Predicted effects of sequence edits in a minibinder against an AP2/ERF domain-containing protein

The target is an AP2/ERF domain-containing protein from a Pseudomonadota bacterium.

Target sequence: MSRGGLSSNGDGLLQLSMSMGIYILIKERQVLIDSEDFERVTTRNWSITGVEPIQIIGRTKENGRSKRTTLERFLMSPEKDKYVVRSRDRQSDDYRKSSFLILSMTERQSYIGKRKKDCSSKFKGVYWSDRGNSWRACIRPHGMSIALGSFATEEEAAAAYDRAAEDYYGEFAFINFGVKGEP

Starting binder sequence: MKKKEFTDGNYRFKFALDEEGNIFVLVYRTKKGADYPVPDINSEELNKLIKKYAAEFIEIIKEESQ

Backbone model:
């Protein structure tokens, strides 16, 4: 439905911009969604599984049957036999709809199969760079990735992310290694 | 980041706005003078309160920017 500027949703949308993102907590993890998806996401129970990429899993009922779904499939509602895949330049906690592509099986295999270490770190903001043969860290406080450096180990990259996250987000930061607020 | 917090009954809501325009929300439940994190926002009651205070938060930020 293409009703930009719609007022039929009542007062709930009058106070939030439909273009704004909101970070919400799911099992102590900050997850970024489009603000327009707030109600449908937060009226449902979600679990987090996996290490990297994390998977956010919920259940739906369709024709009286309970069915497992991922958060991204729930949000994107792809056609049958299509797959929802996160864009390469998006962090694993970014569930705004613009973060996802809807691909056929063949397109998905081509997209994913080109890189061995794509988004494969268990740490937020950390990924492997085949070209650099190194672990890299990045953070997105301004809507664009800010590179934090290249590192020999995944743990060094994660620590760099944590320092930057604390500087940008303070008490709202997700910290890979830590106890927030400790010097 | 611009930050504000609100208290409503036994809940404390902390909001921040980043430079991209995304809103952060943290929810705490106050019990016997201590705040306890609420790790999941999966309650219609909390949803309503968050929407209310997010709207107030944005209004405050707009006024401070003028």
């Amino acid at each position: 439905m293409s009703r930009g500027g719609l007022s039929s949703n009542g007062d709930g949308l009058l106070q939030l911009s439909m273009s704004m993102g909101i970070y919400i907590l799911i099992k102590e993890r900050q997850v970024l969604i489009d603000s327009e998806d707030f109600e449908r996401v937060t009226t449902r129970n979600w679990s987090i599984t996996g290490v990297e990429p994390i998977q956010i899993i919920g259940r739906t009922k369709e024709n009286g049957r309970s069915k497992r779904t991922t958060l991204e499939r729930f949000l994107m509602s792809p056609e049958k036999d299509k797959y929802v895949v996160r864009s390469r330049d998006r962090q694993s906690d970014d569930y705004r709809k613009s973060s996802f592509l809807i691909l056929s099986m063949t397109e998905r295999q081509s997209y994913i199969g080109k890189r061995k270490k794509d988004c494969s770190s268990k740490f937020k903001g950390v990924y492997w760079s085949d070209r650099g043969n190194s672990w890299r860290a990045c953070i997105r406080p301004h809507g664009m990735s800010i590179a934090l450096g290249s590192f020999a180990t995944e743990e060094e990259a994660a620590a760099a992310y944590d320092r930057a996250a604390e500087d940008y987000y303070g008490e709202f930061a997700f910290i890979n290694f830590g106890v927030k607020g400790e010097p | 980041m611009k930050k504000k917090e609100f208290t409503d009954g036994n809940y404390r809501f902390k909001f921040a706005l980043d430079e991209e325009g995304n809103i952060f929300v943290l929810v705490y439940r106050t019990k016997k003078g201590a705040d306890y994190p609420v790790p999941d926002i999966n309650s219609e009651e909390l949803n309503k309160l968050i929407k209310k205070y997010a709207a107030e938060f944005i209004e405050i930020i707009k006024e401070e920017s003028q």

All structures and outcomes here are computed, not measured: each effect on binding is a call based on how a structure prediction model scored the interface.

1. The first variant changed Glu19 to Pro and Lys51 to Leu in the starting binder. Loop residue Glu19 hydrogen-bonded to the target's His142, while Lys51, on helix 1, paired its charge with the target's Glu39 and lay against Phe38. Glu19 to Pro with Lys51 to Leu, binder against the target: a predicted improvement on the parent, so both edits were kept. Pro19 still touched His142, and Leu51 now reached Leu13 as well as Phe38 and Glu39. Leucine probably suits this largely nonpolar patch better than lysine, though the pair was not separated.

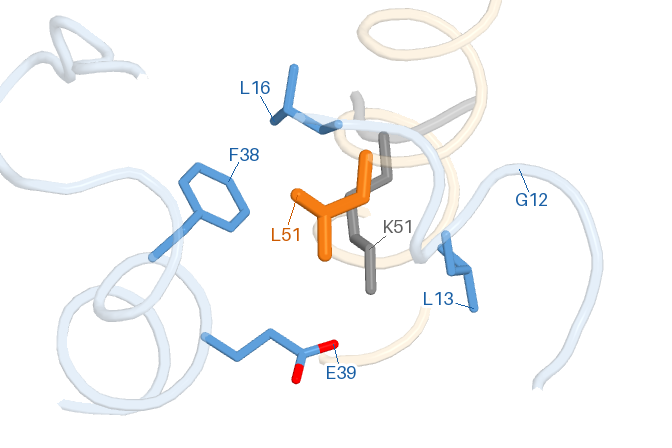
Close-up of Lys51 to Leu, with the old side chain in gray, the new one in orange and the target's residues, including Leu13, Phe38 and Glu39, in blue. The close-ups each come from a single predicted structure, whose polar contacts are dashed; only those that persist from model to model count as bonds in the text.

2. The next variant combined Leu17 to Gly, Asn42 to Thr and Ala55 to Thr. Leu17, on strand 2, only grazed the target's Met20; Asn42, in a loop, hydrogen-bonded to Asn45; and Ala55, on helix 1, sat against Gly12 and Gln15. Introducing the three edits into the binder sharply decreased its predicted affinity for the target, and the parent stayed. The model found no reliable placement, so there are no new contacts to interpret. Glycine's flexibility may have loosened the strand, but no single edit can be blamed.

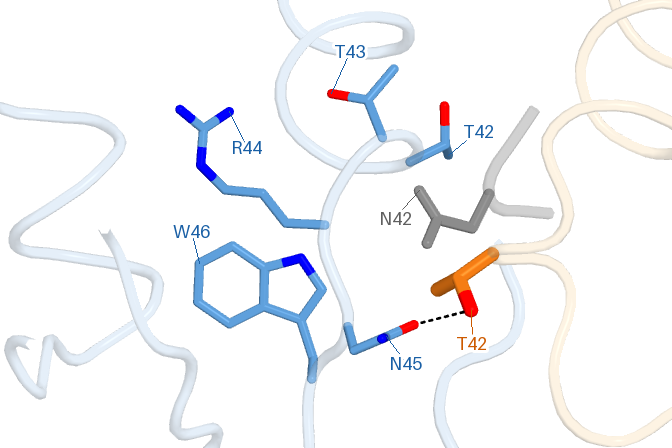
Close-up of Asn42 to Thr, with the target's Thr42, Thr43, Arg44, Asn45 and Trp46.

3. This variant carried Pro19 to Thr and Asn47 to Leu. Pro19 rested on the target's His142; Asn47, on helix 1, touched Phe38 and hydrogen-bonded to Thr42. The double mutant should bind the target far less avidly than the parent, by prediction, and was dropped. Again no dependable pose emerged. A likely contributor is that leucine's side chain cannot hydrogen-bond to Thr42 as asparagine's did, although the edit at position 19 may also have mattered.

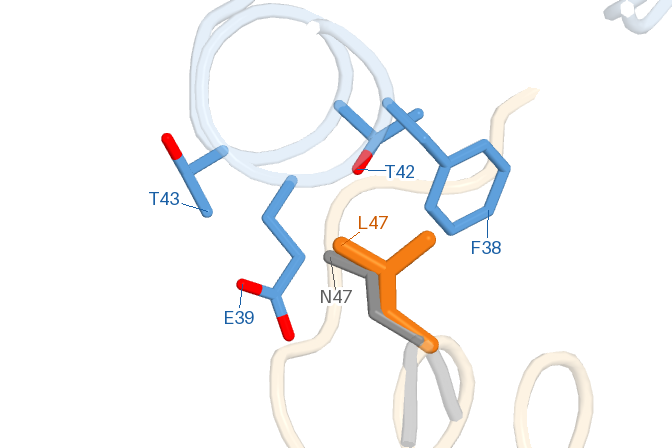
Close-up of Asn47 to Leu, the variant laid onto the earlier design's pose, with the target's Phe38, Glu39, Thr42 and Thr43.

4. Here Pro39 became Ile and Ile50 became Leu. Pro39, in the loop before helix 1, made only slight contact with the target's Leu25, whereas Ile50, on the helix, pressed against Phe38. In the presence of both edits, binding to the target appears greatly diminished in the prediction, and the parent was retained. With no trustworthy pose, the contacts cannot explain the size of the drop. Losing proline's rigidity may have disturbed the loop, but that remains a guess.

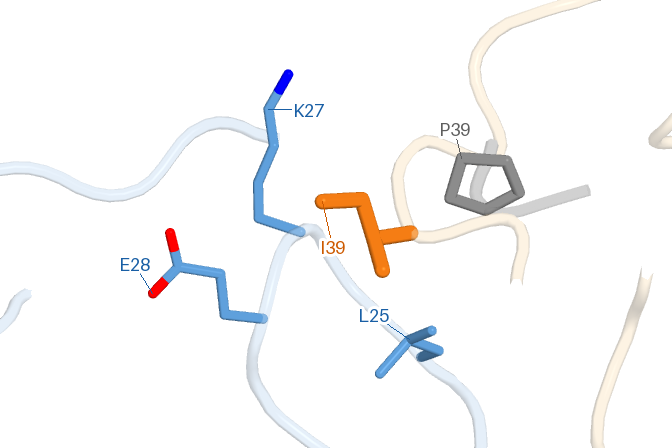
Close-up of Pro39 to Ile, with the target's Leu25, Lys27 and Glu28.

5. The following variant paired Asp40 to Thr with Ile58 to Val. Asp40, in the same loop, had no lasting contact with the target in the parent; Ile58, on helix 1, touched Met20. The variant is predicted to gain affinity for the target, and it became the new parent. Thr40 hydrogen-bonded to the backbone of Leu25, and Val58 touched Leu16 as well as Met20. Elsewhere, the binder's Asp18 gained a hydrogen bond to the target's Tyr23. The uncharged, still polar threonine probably suits its spot better than aspartate, but the edits came together.

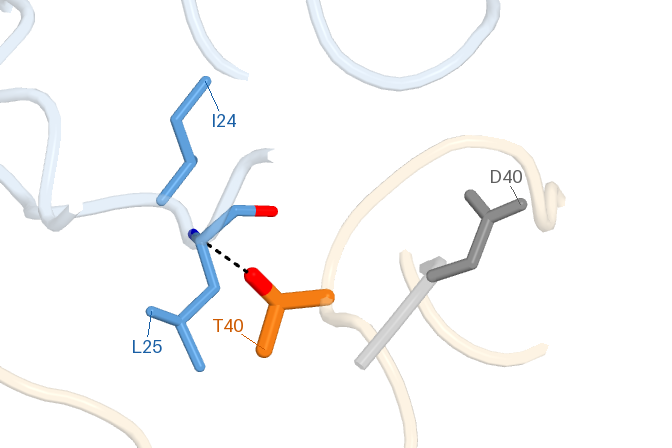
Close-up of Asp40 to Thr, the old binder laid onto the new pose, with the target's Ile24 and Leu25.

6. Next came Phe15 to Ile and Ile50 to Val. Phe15, on strand 2, skimmed the target's Phe172; Ile50 again lay against Phe38. Versus the parent, this pair is predicted to bind worse, and it was not carried forward. Both new residues kept their predecessors' contacts, and Asp18 even gained one with Tyr169. The contacts therefore explain little; both side chains are smaller than those they replaced, so looser packing is a reasonable inference.

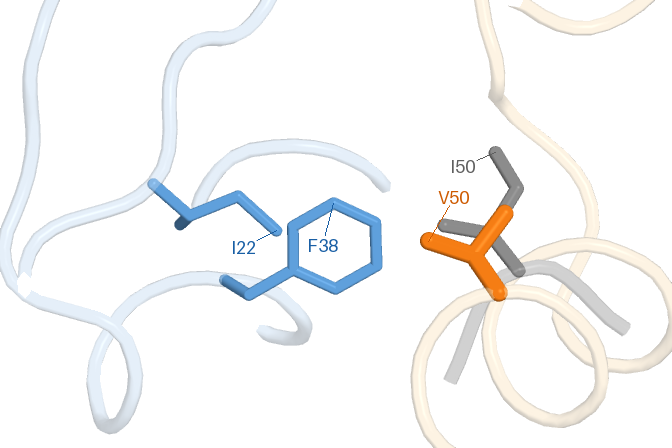
Close-up of Ile50 to Val, with the target's Ile22 and Phe38.

7. This variant made three edits: Lys14 to Tyr, Leu17 to Gln and Asn47 to Gln. Lys14, on strand 2, formed a salt bridge with the target's Glu171; Leu17 brushed Met20; Asn47 touched Phe38 and hydrogen-bonded to Thr42, both side chain and backbone. The three edits together, binder against the target: a large predicted regression from the parent, which stayed in place. Tyr14 found no steady partner, while Gln47 kept a bond to Thr42 but took up the backbone of Glu39 instead of Thr42's. Loss of the lysine's charge pairing is one plausible cause.

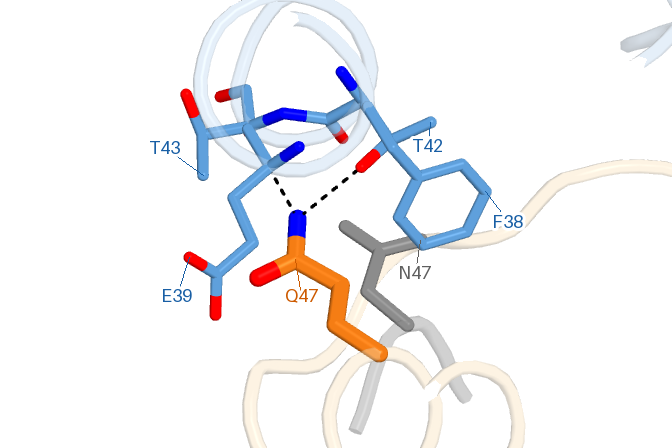
Close-up of Asn47 to Gln, with the target's Phe38, Glu39, Thr42 and Thr43.

8. Asn42 to Ile and Ile50 to Leu were tried together. The binder's Asn42 shared a backbone hydrogen bond with the target's Thr42 and also bonded to Asn45; Ile50 touched Phe38. Introducing these edits greatly decreased the binder's predicted affinity for the target, and the parent was kept. Ile42 merely grazed Asn45, Leu50 touched Phe38 and Thr42, and the whole binder shifted, costing Asp18 its contact with Tyr23. Isoleucine's nonpolar side chain probably fits poorly where asparagine had bonded to Asn45.

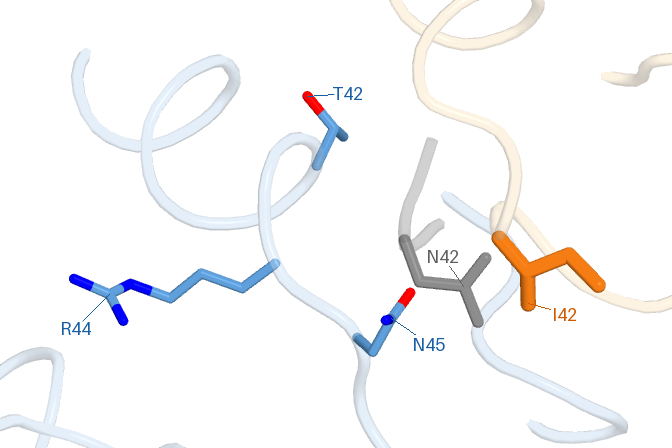
Close-up of Asn42 to Ile, with the target's Thr42, Arg44 and Asn45.

9. Here Pro19 became Trp and Ile23 became Tyr. Pro19 touched the target's Pro141, His142 and Tyr169. Ile23, on strand 3, packed against Met20 and Ile22 while its backbone bonded to Gly21 and Tyr23. The double mutant should bind the target much less avidly than the parent, according to the prediction, and was set aside. Trp19 added Tyr168, and the binder's new Tyr23 reached Leu16 and Ser19 but left Met20. Glu20 also lost its salt bridge with Arg96. More contacts did not help; tyrosine's bulk may be awkward at position 23.

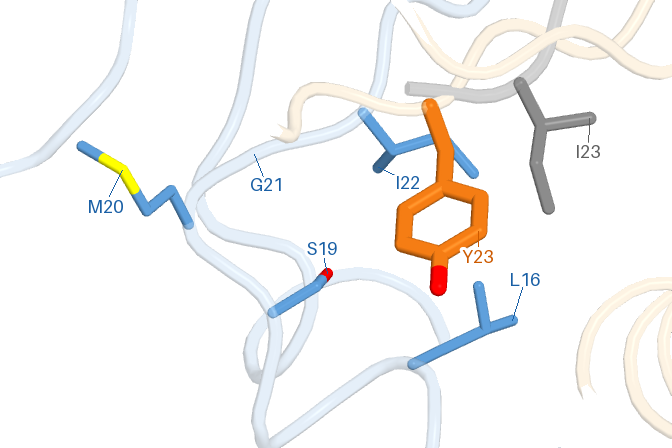
Close-up of Ile23 to Tyr, with the target's Leu16, Ser19, Met20, Gly21 and Ile22.

10. Three edits followed: Phe15 to Met, Leu17 to Ser and Asn22 to Asp. Phe15 and Leu17 made only marginal contact with the target's Phe172 and Met20. Asn22, on strand 3, hydrogen-bonded to the backbone of Gly21 and touched Leu32. In the presence of these edits, binding to the target appears severely diminished in the prediction, and the parent remained. No pose could be relied on. Aspartate puts a negative charge where a neutral amide had been, which may have hurt, but the trio was not untangled.

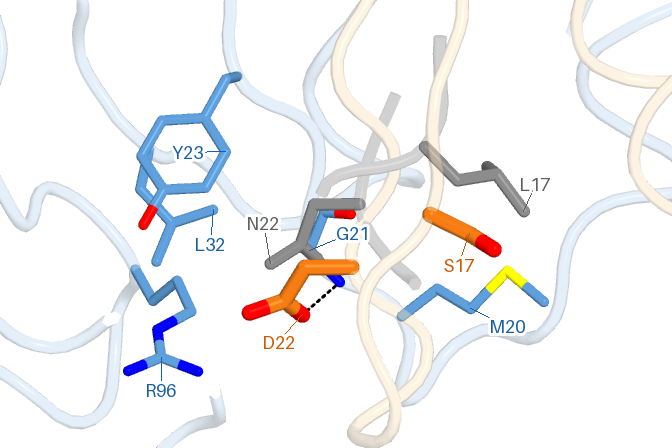
Close-up of Asn22 to Asp and Leu17 to Ser, with target residues including Met20, Gly21, Tyr23 and Leu32.

11. This variant changed Glu20 to Leu and Gln66 to Trp. Glu20, in a loop, formed a salt bridge with the target's Arg96 and touched His142; Gln66, near the binder's end, had no stable contact. The variant is predicted to lose affinity for the target, so the parent was kept. Leu20 still met His142, and Trp66 found the target's Met1, but Asp18 lost Tyr23. Leucine cannot pair with arginine's charge, a likely part of the cost.

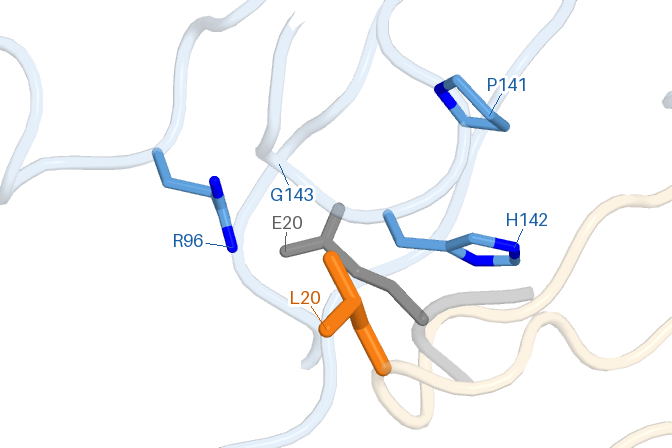
Close-up of Glu20 to Leu, with the target's Arg96, Pro141, His142 and Gly143.

12. Asn22 to Trp, Thr40 to Leu and Ile41 to Gln came next. Asn22 held the backbone of the target's Gly21, Thr40 that of Leu25, and Ile41 lay against Ile26, Thr42 and Trp46. Versus the parent, this trio is predicted to bind far worse, and it was discarded. The model gave no usable pose, so the contacts are silent on the cause. Tryptophan is much larger than asparagine and may simply not fit at position 22.

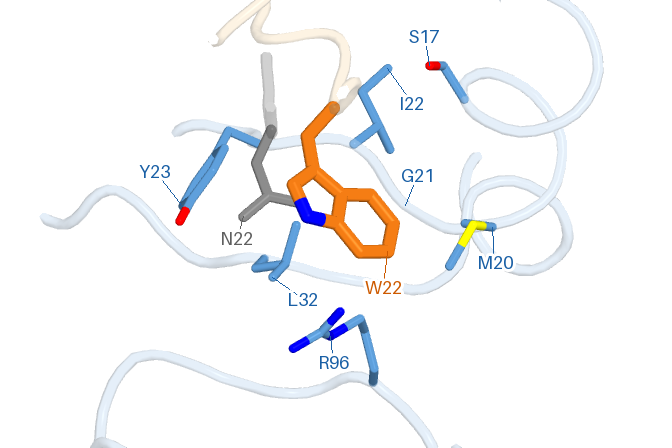
Close-up of Asn22 to Trp, with target residues including Met20, Gly21, Tyr23 and Leu32.

13. Pro19 became Val, Asn22 became Ala and Phe24 became Ile. Pro19 and Asn22 had their earlier contacts; Phe24, on strand 3, touched the target's Tyr23, Gln30, Tyr169 and Phe172. The triple edit, binder against the target: a large predicted regression from the parent, which was retained. Ala22 touched Gly21 and Tyr23 without a side-chain hydrogen bond, Ile24 kept only Tyr23 and Phe172, and Val19 exchanged Tyr169 for Gly143. The missing hydrogen bond and aromatic ring probably both cost something.

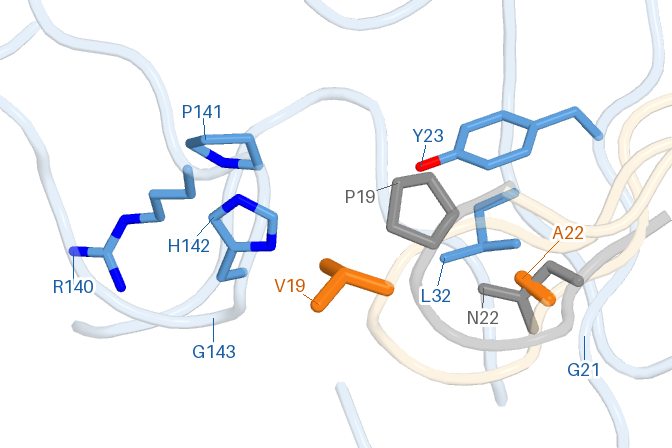
Close-up of Asn22 to Ala and Pro19 to Val, with target residues including Gly21, Tyr23, Leu32 and His142.

14. The edits here were Ile23 to Gln, Leu26 to Ile and Lys62 to Leu. Ile23 packed against the target's Met20 and Ile22, Leu26 on strand 3 touched Glu171 and Phe172, and Lys62 on helix 1 had no firm contact. Introducing them markedly decreased the binder's predicted affinity for the target, and the parent stayed. Gln23 kept its backbone bonds and Ile22 but lost Met20; Ile26 lost both partners; Leu62 gained none. A polar side chain is probably a poor match for Met20 and Ile22.

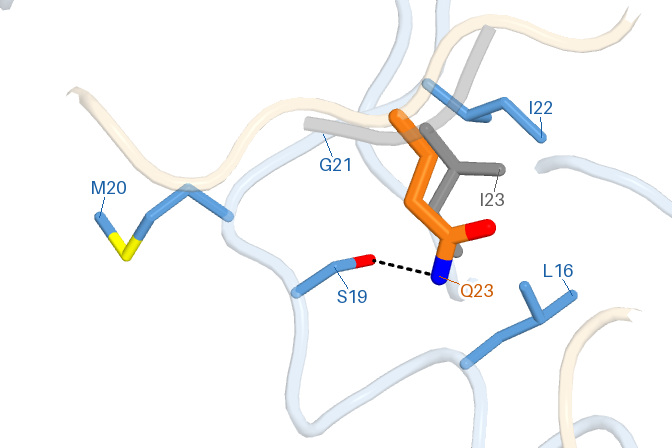
Close-up of Ile23 to Gln, with the target's Leu16, Ser19, Met20, Gly21 and Ile22.

15. This variant combined Lys14 to Gly, Leu26 to Arg and Leu51 to Tyr. Lys14 paired with the target's Glu171, Leu26 touched Glu171 and Phe172, and Leu51 lay on Phe38 and Glu39. The triple mutant should bind the target far less avidly than the parent, by prediction, and was rejected. Gly14 barely reached Phe172, Arg26 kept Phe172 alone, and Tyr51 kept only Phe38. Glycine has no charge to offer Glu171, which may account for part of the loss.

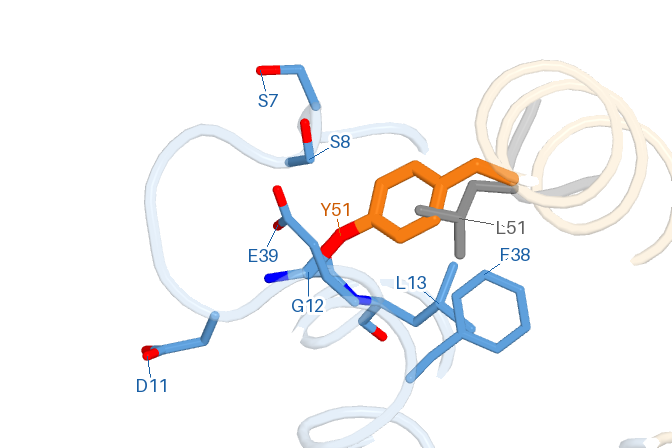
Close-up of Leu51 to Tyr, with target residues including Leu13, Phe38 and Glu39.

16. Phe24 to Met and Ile41 to Ala were paired. Phe24 touched the target's Tyr23, Gln30, Tyr169 and Phe172; Ile41 touched Ile26, Thr42 and Trp46. In the presence of both edits, binding to the target appears diminished in the prediction, and the parent was kept. Met24 retained Tyr23 and Phe172 only, while Ala41 lightly met Leu25 and Thr42. Alanine's small size probably left Ile26 and Trp46 uncovered, and methionine lacks an aromatic ring.

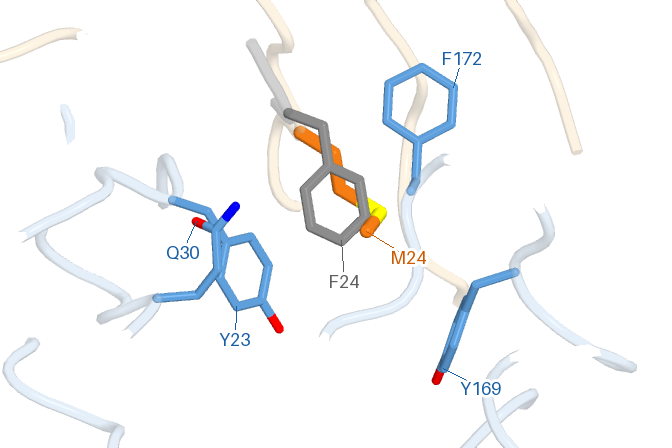
Close-up of Phe24 to Met, with the target's Tyr23, Gln30, Tyr169 and Phe172.

17. This variant carried Val27 to Ala, Thr40 to Phe and Asn47 to Ser. Val27, on strand 3, had no steady contact; Thr40 hydrogen-bonded to the backbone of the target's Leu25; Asn47 touched Phe38 and bonded twice to Thr42. The variant is predicted to gain affinity for the target, and it replaced the parent. Phe40 packed against Ile24, Phe38 and Thr42, and Ser47 kept both bonds to Thr42. Asp18 lost Tyr23, and Pro19 lost Pro141. Phenylalanine's large nonpolar ring probably outweighed those losses, though its share was not isolated.

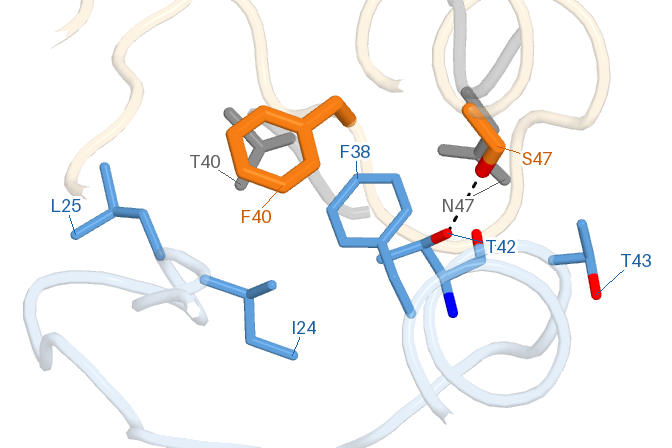
Close-up of Asn47 to Ser and Thr40 to Phe, with the target's Ile24, Leu25, Phe38, Thr42 and Thr43.

That last variant is the overall best, predicted to bind far better than the starting design.

Final binder sequence: MKKKEFTDGNYRFKFALDPEGNIFVLAYRTKKGADYPVPFINSEELSKLILKYAAEFVEIIKEESQ

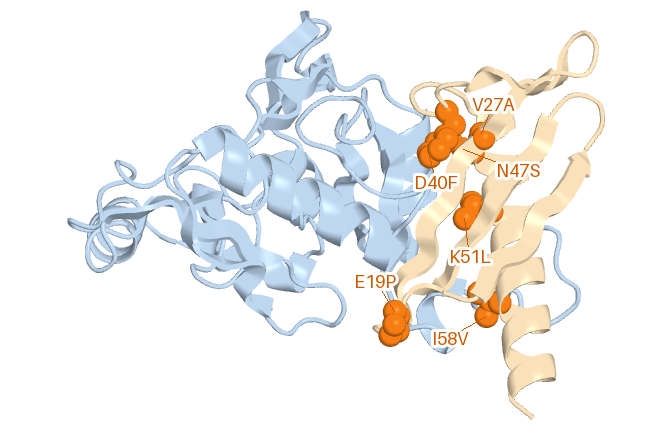
The whole final complex, with the target in pale blue, the binder in pale orange and the side chains that differ from the start as orange spheres.

What this target wants, as far as the predictions favor anything, is a nonpolar surface with a few well-placed polar groups. On strand 3, they favor asparagine at 22, bonded to Gly21's backbone, isoleucine at 23 against Met20 and Ile22, and phenylalanine at 24 among Tyr23, Tyr169 and Phe172. Every replacement tried there fell in a losing variant, always alongside other edits. On helix 1, they favor leucine at 51, isoleucine at 50 facing Phe38, and a small polar residue at 47 that can hold Thr42; serine and asparagine both did so. In the loop before it, asparagine at 42 and a bulky nonpolar residue at 41 look worth keeping. Position 40 accepted threonine and then phenylalanine, while leucine there appeared only in a failed combination. Lysine at 14, opposite Glu171, also seems worth preserving, as does proline at 19. The predictions advise against charge at 22, polar or oversized side chains at 23, and trimming the residues that cover Phe38, Ile26 and Trp46. Because edits were always made in groups, each of these preferences is a lead to test singly, not a settled rule.